# Fitting an antibody to a bacterial ACB domain-containing protein

This site on a bacterial ACB domain-containing protein mixes exposed aromatic and aliphatic side chains with charges of both signs. A binder must cover the greasy parts without stranding charged groups away from water. Every structure and binding outcome here comes from computation, not measurement.

Target: MSDLQARFDQAQIDVKGLSERPANMTLLRLYALYKQGAEGDAHGDKPGFTDIVGRYKFEAWEGLKGTLQDEAKQKYIDLVEELKSGATT

Starting antibody: VH: QVQLVQSGAEVKKPGSSVKVSCKASGGDNDISMNSWVRQAPGQGLEYLGYILALFGRARYNQKFKGRVTITADKSTSTAYMELSSLRSEDTAVYYCARYVGSVSTPDLTIYWGQGTMVTVSS VL: DVVMTQSPLSLPVTLGQPASISCRSSQSLLDKDGNTYVYWFQQRPGQSPRRLIYKNSNRDSGVPDRFSGSGSGTDFTLKISRVEAEDVGVYYCMQAGSNHMTFGQGTKLEIK

Here is the predicted structure of the unmutated complex.
């Protein structure tokens, strides 16, 4: 378990070093997995209706409701590794 | 400039359904929201719902929940609104509205379609 | 649901005179981010709605400076400093601070 948290933290650093910007859907998935891993199920007030980017981010996080925090951390790590290797965009 | 073109006027019988389309031209933005508003003759504007086209996820005004379905086809830049179990009070002009956002620009612009008259009569 | 109540519903105005339209919300519209998501639309006869004011006080592109929006909390106002013949139409306030847009009933502006 302690190794999972360390790997999750490292993946957050690694994602900033990507040579190319991921596709918008992938960026939303990274955000959602990060929030689910760090904070669990979506909570708090939704962004204002016309904050379209914020709405997309919150909806992506909500879509992971019920995913365990450790599961989300592992999925985040896996996605970052796929991005680093070029297996996905 | 984004332009929204809606499908043509429809005359429907009570109990039937109508599906209105709204095609955006010049728009190829993953981050957009399409909403639907109606206006009965001589009345004000009434919100129906919206869709986040990238996710295909719609949210509805609770007044219409169960009767309205909003969908989007990202490949054709077209949003759809389907209203079922039509009643005479559903006679209205139906407008689509598209909000366009971007990571680097705040909410700047809303575009409206020309409206689609739907008449429900026996 | 947030209810938006406009007054007056009918507003006859002499050309060149000011006009003022009020909109009251059933709850505060100040968002946590400090923004007030209140919008004003103009609908000329036979046309689609046109946005005039976004986020309470910001004029949309191409809107004449005789139009202004103001207010806070639950009370909001659209002002027209000098009414012109082209201003005839119905004006709507709208809130968008939640998952649902809600509109006021509309104010019909007519020239006396």

Antibody residues are marked VH or VL and numbered sequentially along each chain; unmarked residues belong to the target.

## Round 1: VH serine 32 to lysine, VH phenylalanine 55 to methionine

VH Ser32 makes a backbone hydrogen bond to Tyr56, while VH Phe55 lies against Met25, Leu28, Tyr56, Glu59 and Ala60. The pair is predicted to be harmless, and without a gain the parent sequence stays. Methionine gives up Met25 and Leu28; the backbone bond survives, probably because it needs no particular side chain.

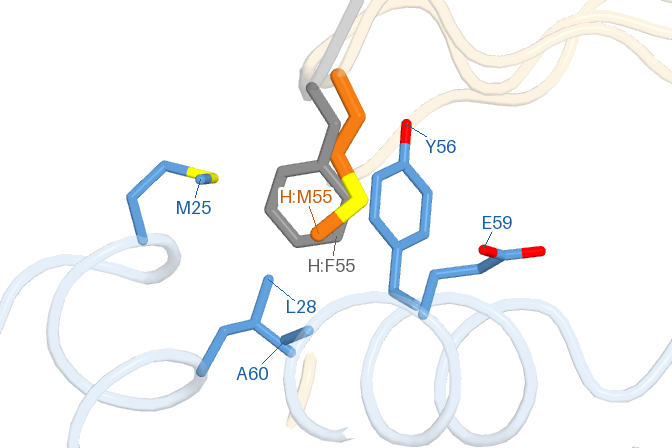
VH phenylalanine 55 (gray) to methionine (orange) appears with Met25, Leu28 and Tyr56 of the target (blue). Only one of the repeated predictions is pictured each time, with dashes for its possible hydrogen bonds; the text goes by what most predictions agree on, which may be fewer bonds.

## Round 2: VH methionine 33 to tryptophan, VH leucine 52 to tyrosine

VH Met33 touches Phe49, and VH Leu52 touches Tyr56 and Glu59. These mutations are predicted to be neutral and are dropped. Tryptophan adds Ile52 and tyrosine adds Arg55, but VH Tyr99 leaves Phe49, perhaps cancelling any gain.

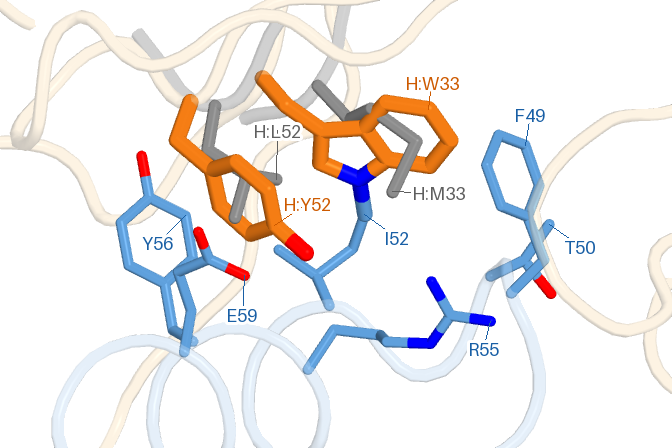
VH methionine 33 to tryptophan and leucine 52 to tyrosine appear with Phe49, Ile52 and Arg55.

## Round 3: VH isoleucine 31 to methionine, VL tyrosine 39 to arginine

VH Ile31 rests on Tyr56; VL Tyr39 hydrogen-bonds to Thr50. Predicted to be harmless, the pair leaves the parent sequence in place. Methionine also reaches Asn24, Leu28 and Val53, possibly offsetting the lost Thr50 bond and a lost salt bridge from VL Lys32 to Asp45.

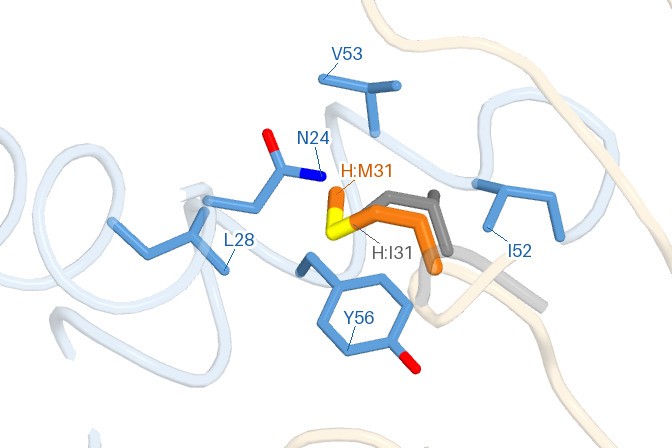
VH isoleucine 31 to methionine is shown with Asn24, Leu28, Val53 and Tyr56.

## Round 4: VH isoleucine 31 to arginine, VH alanine 53 to valine

Both original residues meet Tyr56, the alanine through a backbone hydrogen bond. The change is predicted to be neutral and is not kept. Valine preserves the bond, while arginine leaves Tyr56 and nears Arg21, a like charge that seems tolerated.

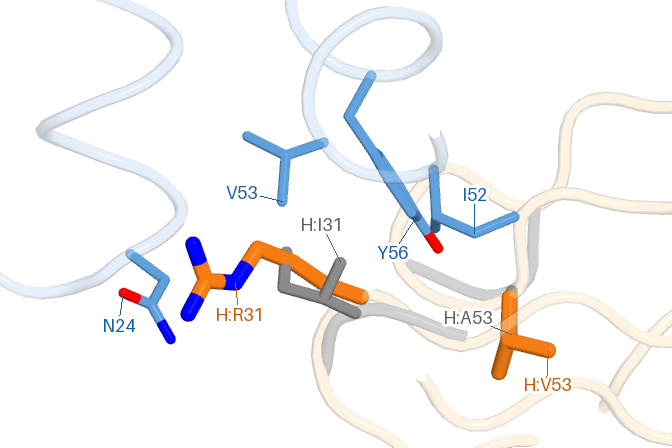
VH isoleucine 31 to arginine and alanine 53 to valine appear with Asn24 and Tyr56.

## Round 5: VH serine 32 to valine, VH leucine 52 to valine

VH Ser32 bonds to Tyr56, which VH Leu52 touches along with Glu59. The pair is predicted to be harmful and is discarded. No reliable structure emerges, so the cause is unclear.

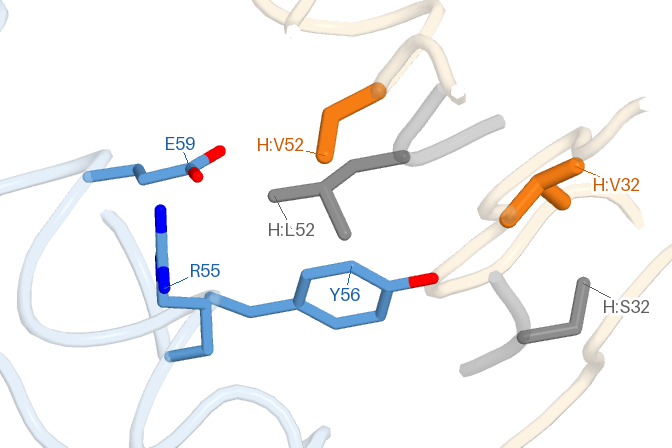
VH serine 32 to valine and leucine 52 to valine appear with Arg55, Tyr56 and Glu59.

## Round 6: VH arginine 57 to lysine, VL tyrosine 39 to arginine

VH Arg57 holds Glu59 by its charge and backbone; VL Tyr39 bonds to Thr50. The mutations are predicted to be harmless, but neither is retained. The hydrogen bonds go while lysine keeps the salt bridge, suggesting that positive charge suffices.

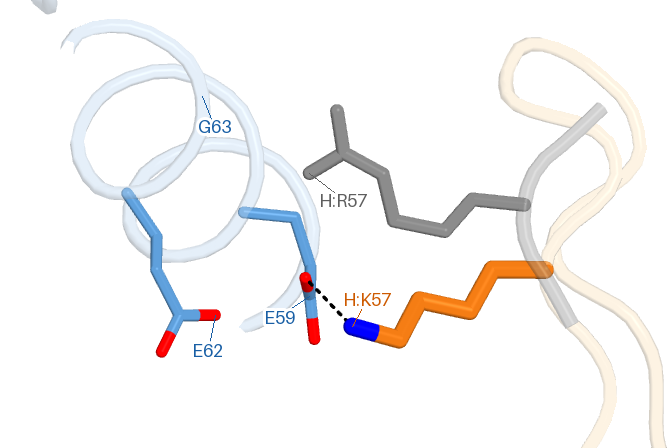
VH arginine 57 to lysine is drawn with Glu59 and Glu62.

## Round 7: VH isoleucine 31 to threonine, VH arginine 59 to asparagine

VH Ile31 touches Tyr56, and VH Arg59 forms salt bridges with Glu59 and Glu62, close to Lys46. This change is predicted to be harmful, so the parent sequence stands. The modelled complex is uncertain, though removing the glutamates' partner is a plausible cost.

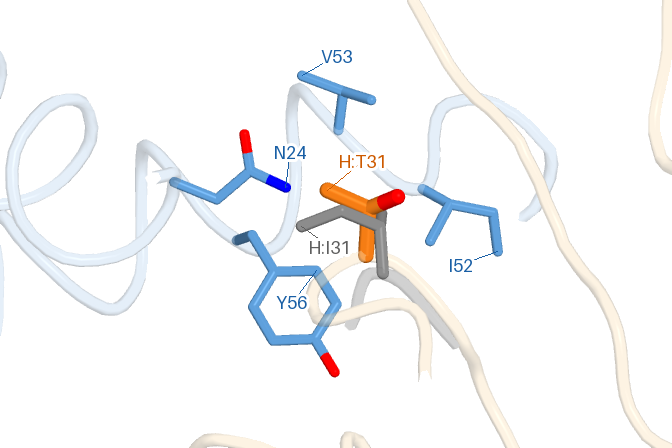
VH isoleucine 31 to threonine appears with Asn24 and Tyr56.

## Round 8: VH isoleucine 31 to arginine, VL asparagine 99 to glutamate

VH Ile31 sits against Tyr56; VL Asn99 only grazes Lys46, Phe49 and Arg55. The pair is predicted to be helpful and enters the parent sequence. Glutamate forms salt bridges with Lys46 and Arg55, and neighbouring VL Ser98 gains a backbone bond to Phe49. Arginine makes little contact, so charge pairing is the likelier cause, although it is not tested alone.

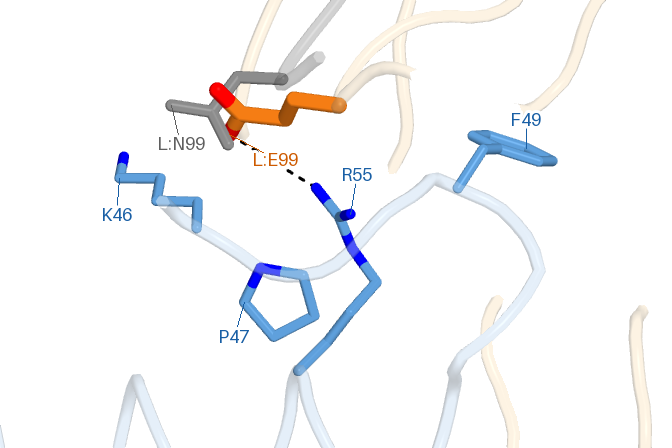
VL asparagine 99 to glutamate is shown with Lys46 and Arg55.

## Round 9: VH glycine 101 to valine, VL serine 98 to threonine

VH Gly101 has no stable contact, and VL Ser98 bonds backbone to backbone with Phe49. Predicted to be helpful together, both mutations are carried forward. Threonine keeps that bond while valine reaches Ile52, plausibly burying more hydrophobic surface.

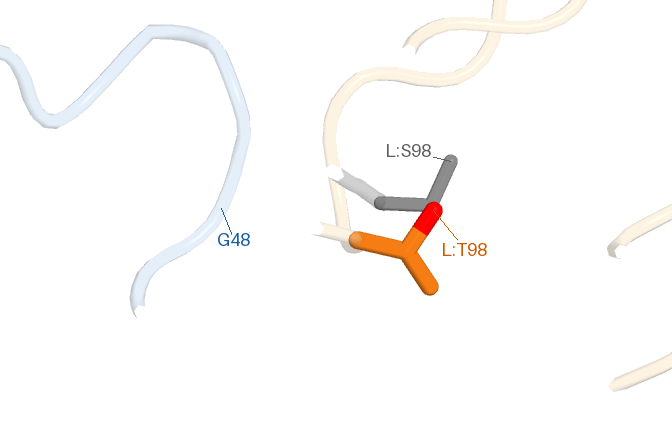
VL serine 98 to threonine appears with Gly48.

## Round 10: VH serine 32 to phenylalanine, VH arginine 59 to glutamine

VH Ser32 bonds to Tyr56; VH Arg59 pairs with Glu59 and Glu62. The change is predicted to be very harmful and is rejected. Phenylalanine retains the backbone bond, but glutamine forms no salt bridges and VH Leu54 loses its bond to Tyr56. Either loss could matter.

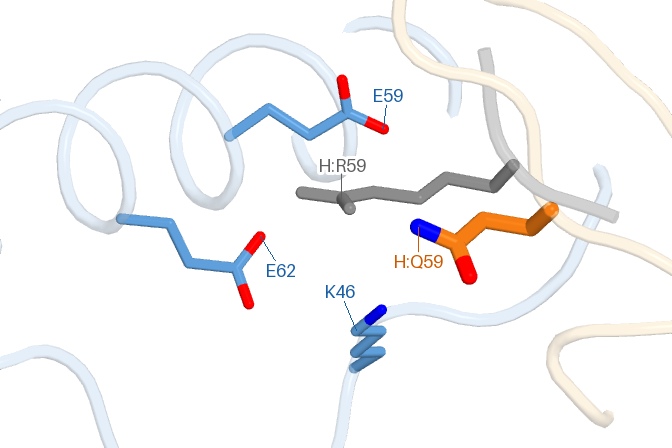
VH arginine 59 to glutamine is drawn with Lys46, Glu59 and Glu62.

## Round 11: VH tyrosine 99 to alanine, VL histidine 100 to glutamine

VH Tyr99 presses against Phe49, which VL His100 merely brushes. The pair, predicted to be severely harmful, is dropped. There is no trustworthy structure, but alanine may leave a cavity beside Phe49.

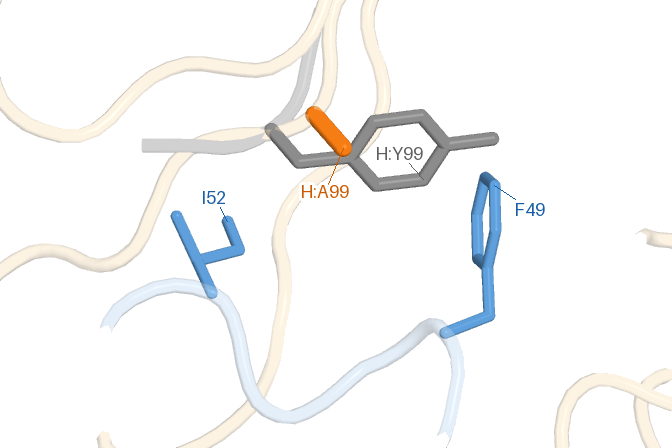
VH tyrosine 99 to alanine appears with Phe49 and Ile52.

## Round 12: VH tyrosine 99 to serine, VL histidine 100 to valine

The same neighbours of Phe49 change. This pair too is predicted to be very harmful and is set aside. The complex is again uncertain; losing the tyrosine's bulk is a reasonable suspect, though both rounds also remove the histidine.

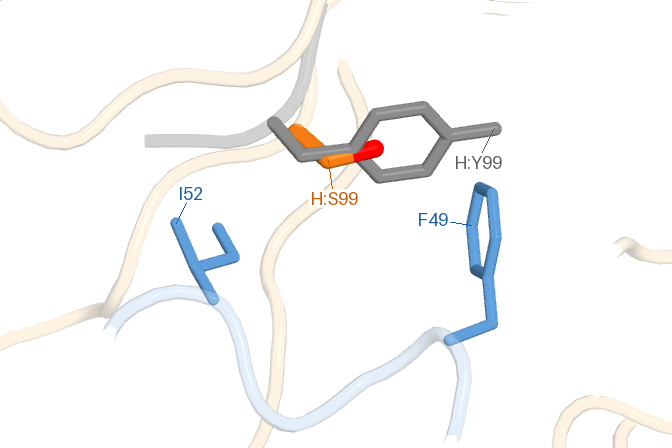
VH tyrosine 99 to serine is shown with Phe49 and Ile52.

## Round 13: VH alanine 53 to serine, VL glutamate 99 to aspartate

VH Ala53 now only skims Tyr56; VL Glu99 pairs with Lys46 and makes a backbone bond to Arg55. The mutations are predicted to be strongly harmful and are discarded. Serine makes a backbone bond to Tyr56, but aspartate loses Lys46, perhaps because it is shorter.

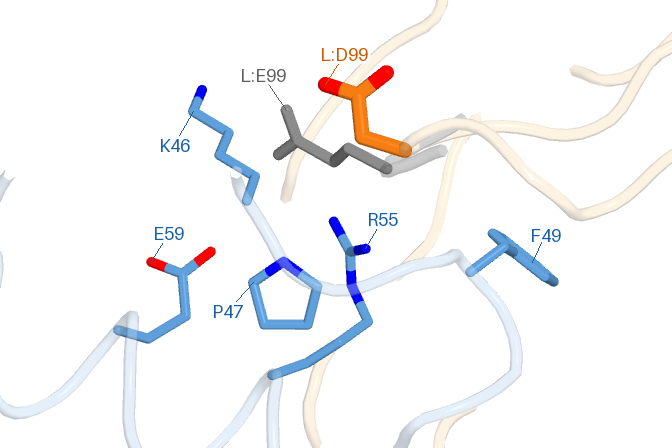
VL glutamate 99 to aspartate appears with Lys46 and Arg55.

## Round 14: VH phenylalanine 55 to valine, VL glutamate 99 to aspartate

VH Phe55 covers the helical patch around Tyr56, and VL Glu99 engages Lys46 and Arg55. The change is predicted to be harmful, leaving the parent sequence intact. Aspartate keeps Lys46 this time but loses Arg55. Valine, probably too short, misses Leu28, Glu59 and Ala60.

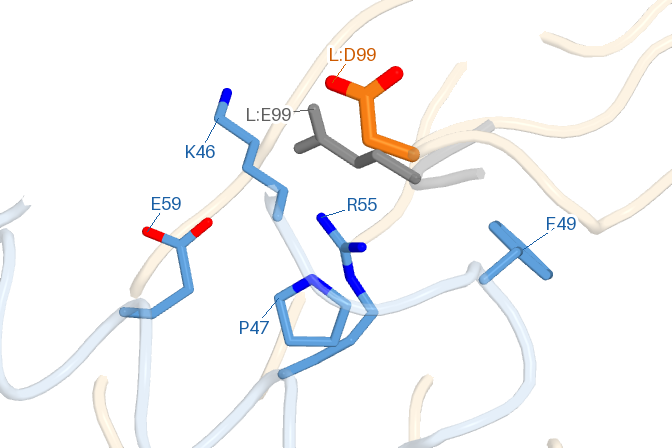
VL glutamate 99 to aspartate is drawn with Lys46, Arg55 and Glu59.

## Round 15: VH serine 35 to alanine, VH phenylalanine 55 to histidine

VH Ser35 hardly meets Phe49, whereas VH Phe55 spans the helical patch. Predicted to be very harmful, the pair is rejected. Histidine loses Met25 and Leu28, and VH Arg59 loses its bridge to Glu59. Methionine gives up the same hydrophobic contacts harmlessly in round 1, so histidine's polarity may be the problem.

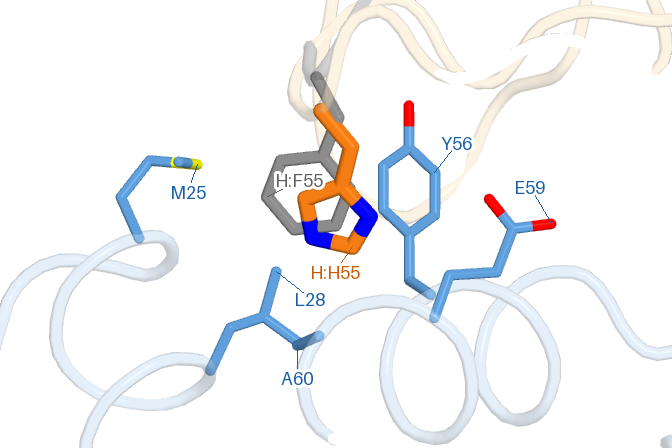
VH phenylalanine 55 to histidine appears with Met25, Leu28 and Tyr56.

## Round 16: VH phenylalanine 55 to leucine, VH leucine 108 to asparagine

VH Phe55 occupies the same patch, and VH Leu108 touches Thr50 and Ile52. The mutations are predicted to be helpful and join the parent sequence. Leucine reaches all of the ring's partners, suggesting that aromaticity is unnecessary. Asparagine keeps Ile52 and hydrogen-bonds to the Thr50 backbone. Either mutation could supply the gain.

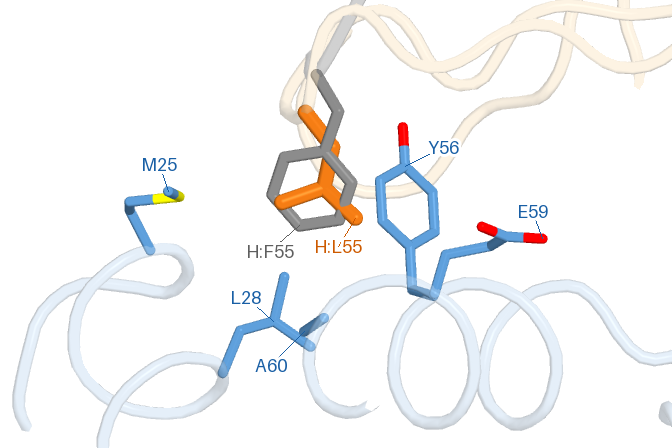
VH phenylalanine 55 to leucine is shown with Met25, Leu28 and Tyr56.

## Round 17: VH tyrosine 99 to valine, VL glutamate 99 to leucine

VH Tyr99 contacts Phe49; VL Glu99 bridges Lys46 and Arg55. The pair is predicted to be severely harmful and is not kept. Valine still meets Phe49 and adds Ile52, but leucine cannot form salt bridges, the likelier cost.

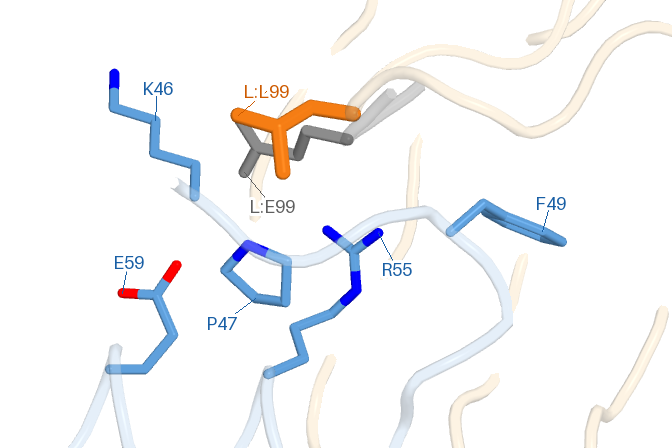
VL glutamate 99 to leucine appears with Lys46 and Arg55.

## Round 18: VH leucine 52 to phenylalanine, VL glutamate 99 to aspartate

VH Leu52 lies against Arg55, Tyr56 and Glu59, while VL Glu99 pairs with Lys46 and Arg55. The change is predicted to be very harmful and is dropped. Aspartate retains the salt bridges, so lost charge pairing cannot explain this. Phenylalanine trades Glu59 for Ile52 and may disturb its neighbours, since VH Tyr50, VH Leu55 and VH Arg57 each lose packing.

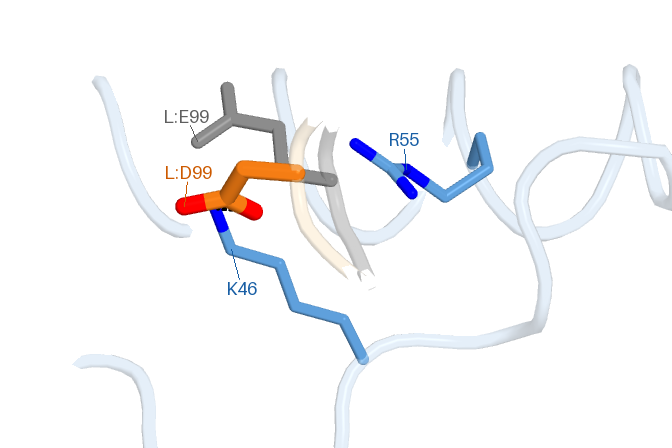
VL glutamate 99 to aspartate appears with Lys46 and Arg55, the old binder overlaid on the new pose.

## The resulting design

The best design comes from round 16 and is predicted to be far better than the start. It carries Arg31, Leu55, Val101 and Asn108 in VH, and Thr98 and Glu99 in VL.

Final antibody: VH: QVQLVQSGAEVKKPGSSVKVSCKASGGDNDRSMNSWVRQAPGQGLEYLGYILALLGRARYNQKFKGRVTITADKSTSTAYMELSSLRSEDTAVYYCARYVVSVSTPDNTIYWGQGTMVTVSS VL: DVVMTQSPLSLPVTLGQPASISCRSSQSLLDKDGNTYVYWFQQRPGQSPRRLIYKNSNRDSGVPDRFSGSGSGTDFTLKISRVEAEDVGVYYCMQAGTEHMTFGQGTKLEIK

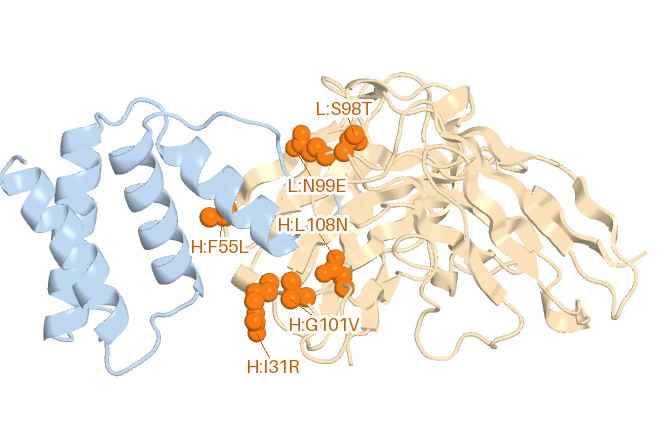
The final complex shows the target in pale blue, the binder in pale orange and mutated side chains as orange spheres.

## What this target wants

Because the mutations come in pairs, preferences at single positions are inferences. Around Tyr56, the predictions favor backbone hydrogen bonds from VH positions 32, 53 and 54, flanked by leucines at VH 52 and 55. Around Phe49 and Ile52, they favor hydrophobic cover from VH Met33, VH Tyr99 and VH Val101, with VH Asn108, VL Ala96 and VL Thr98 bonding to the target loop's backbone.

For the charges, they favor glutamate at VL 99 facing Lys46 and Arg55, and positive side chains at VH 57 and 59 facing Glu59. They disfavor designs that shorten or neutralize VL Glu99, neutralize VH Arg59, shrink VH Tyr99, or put valine or histidine at VH 55.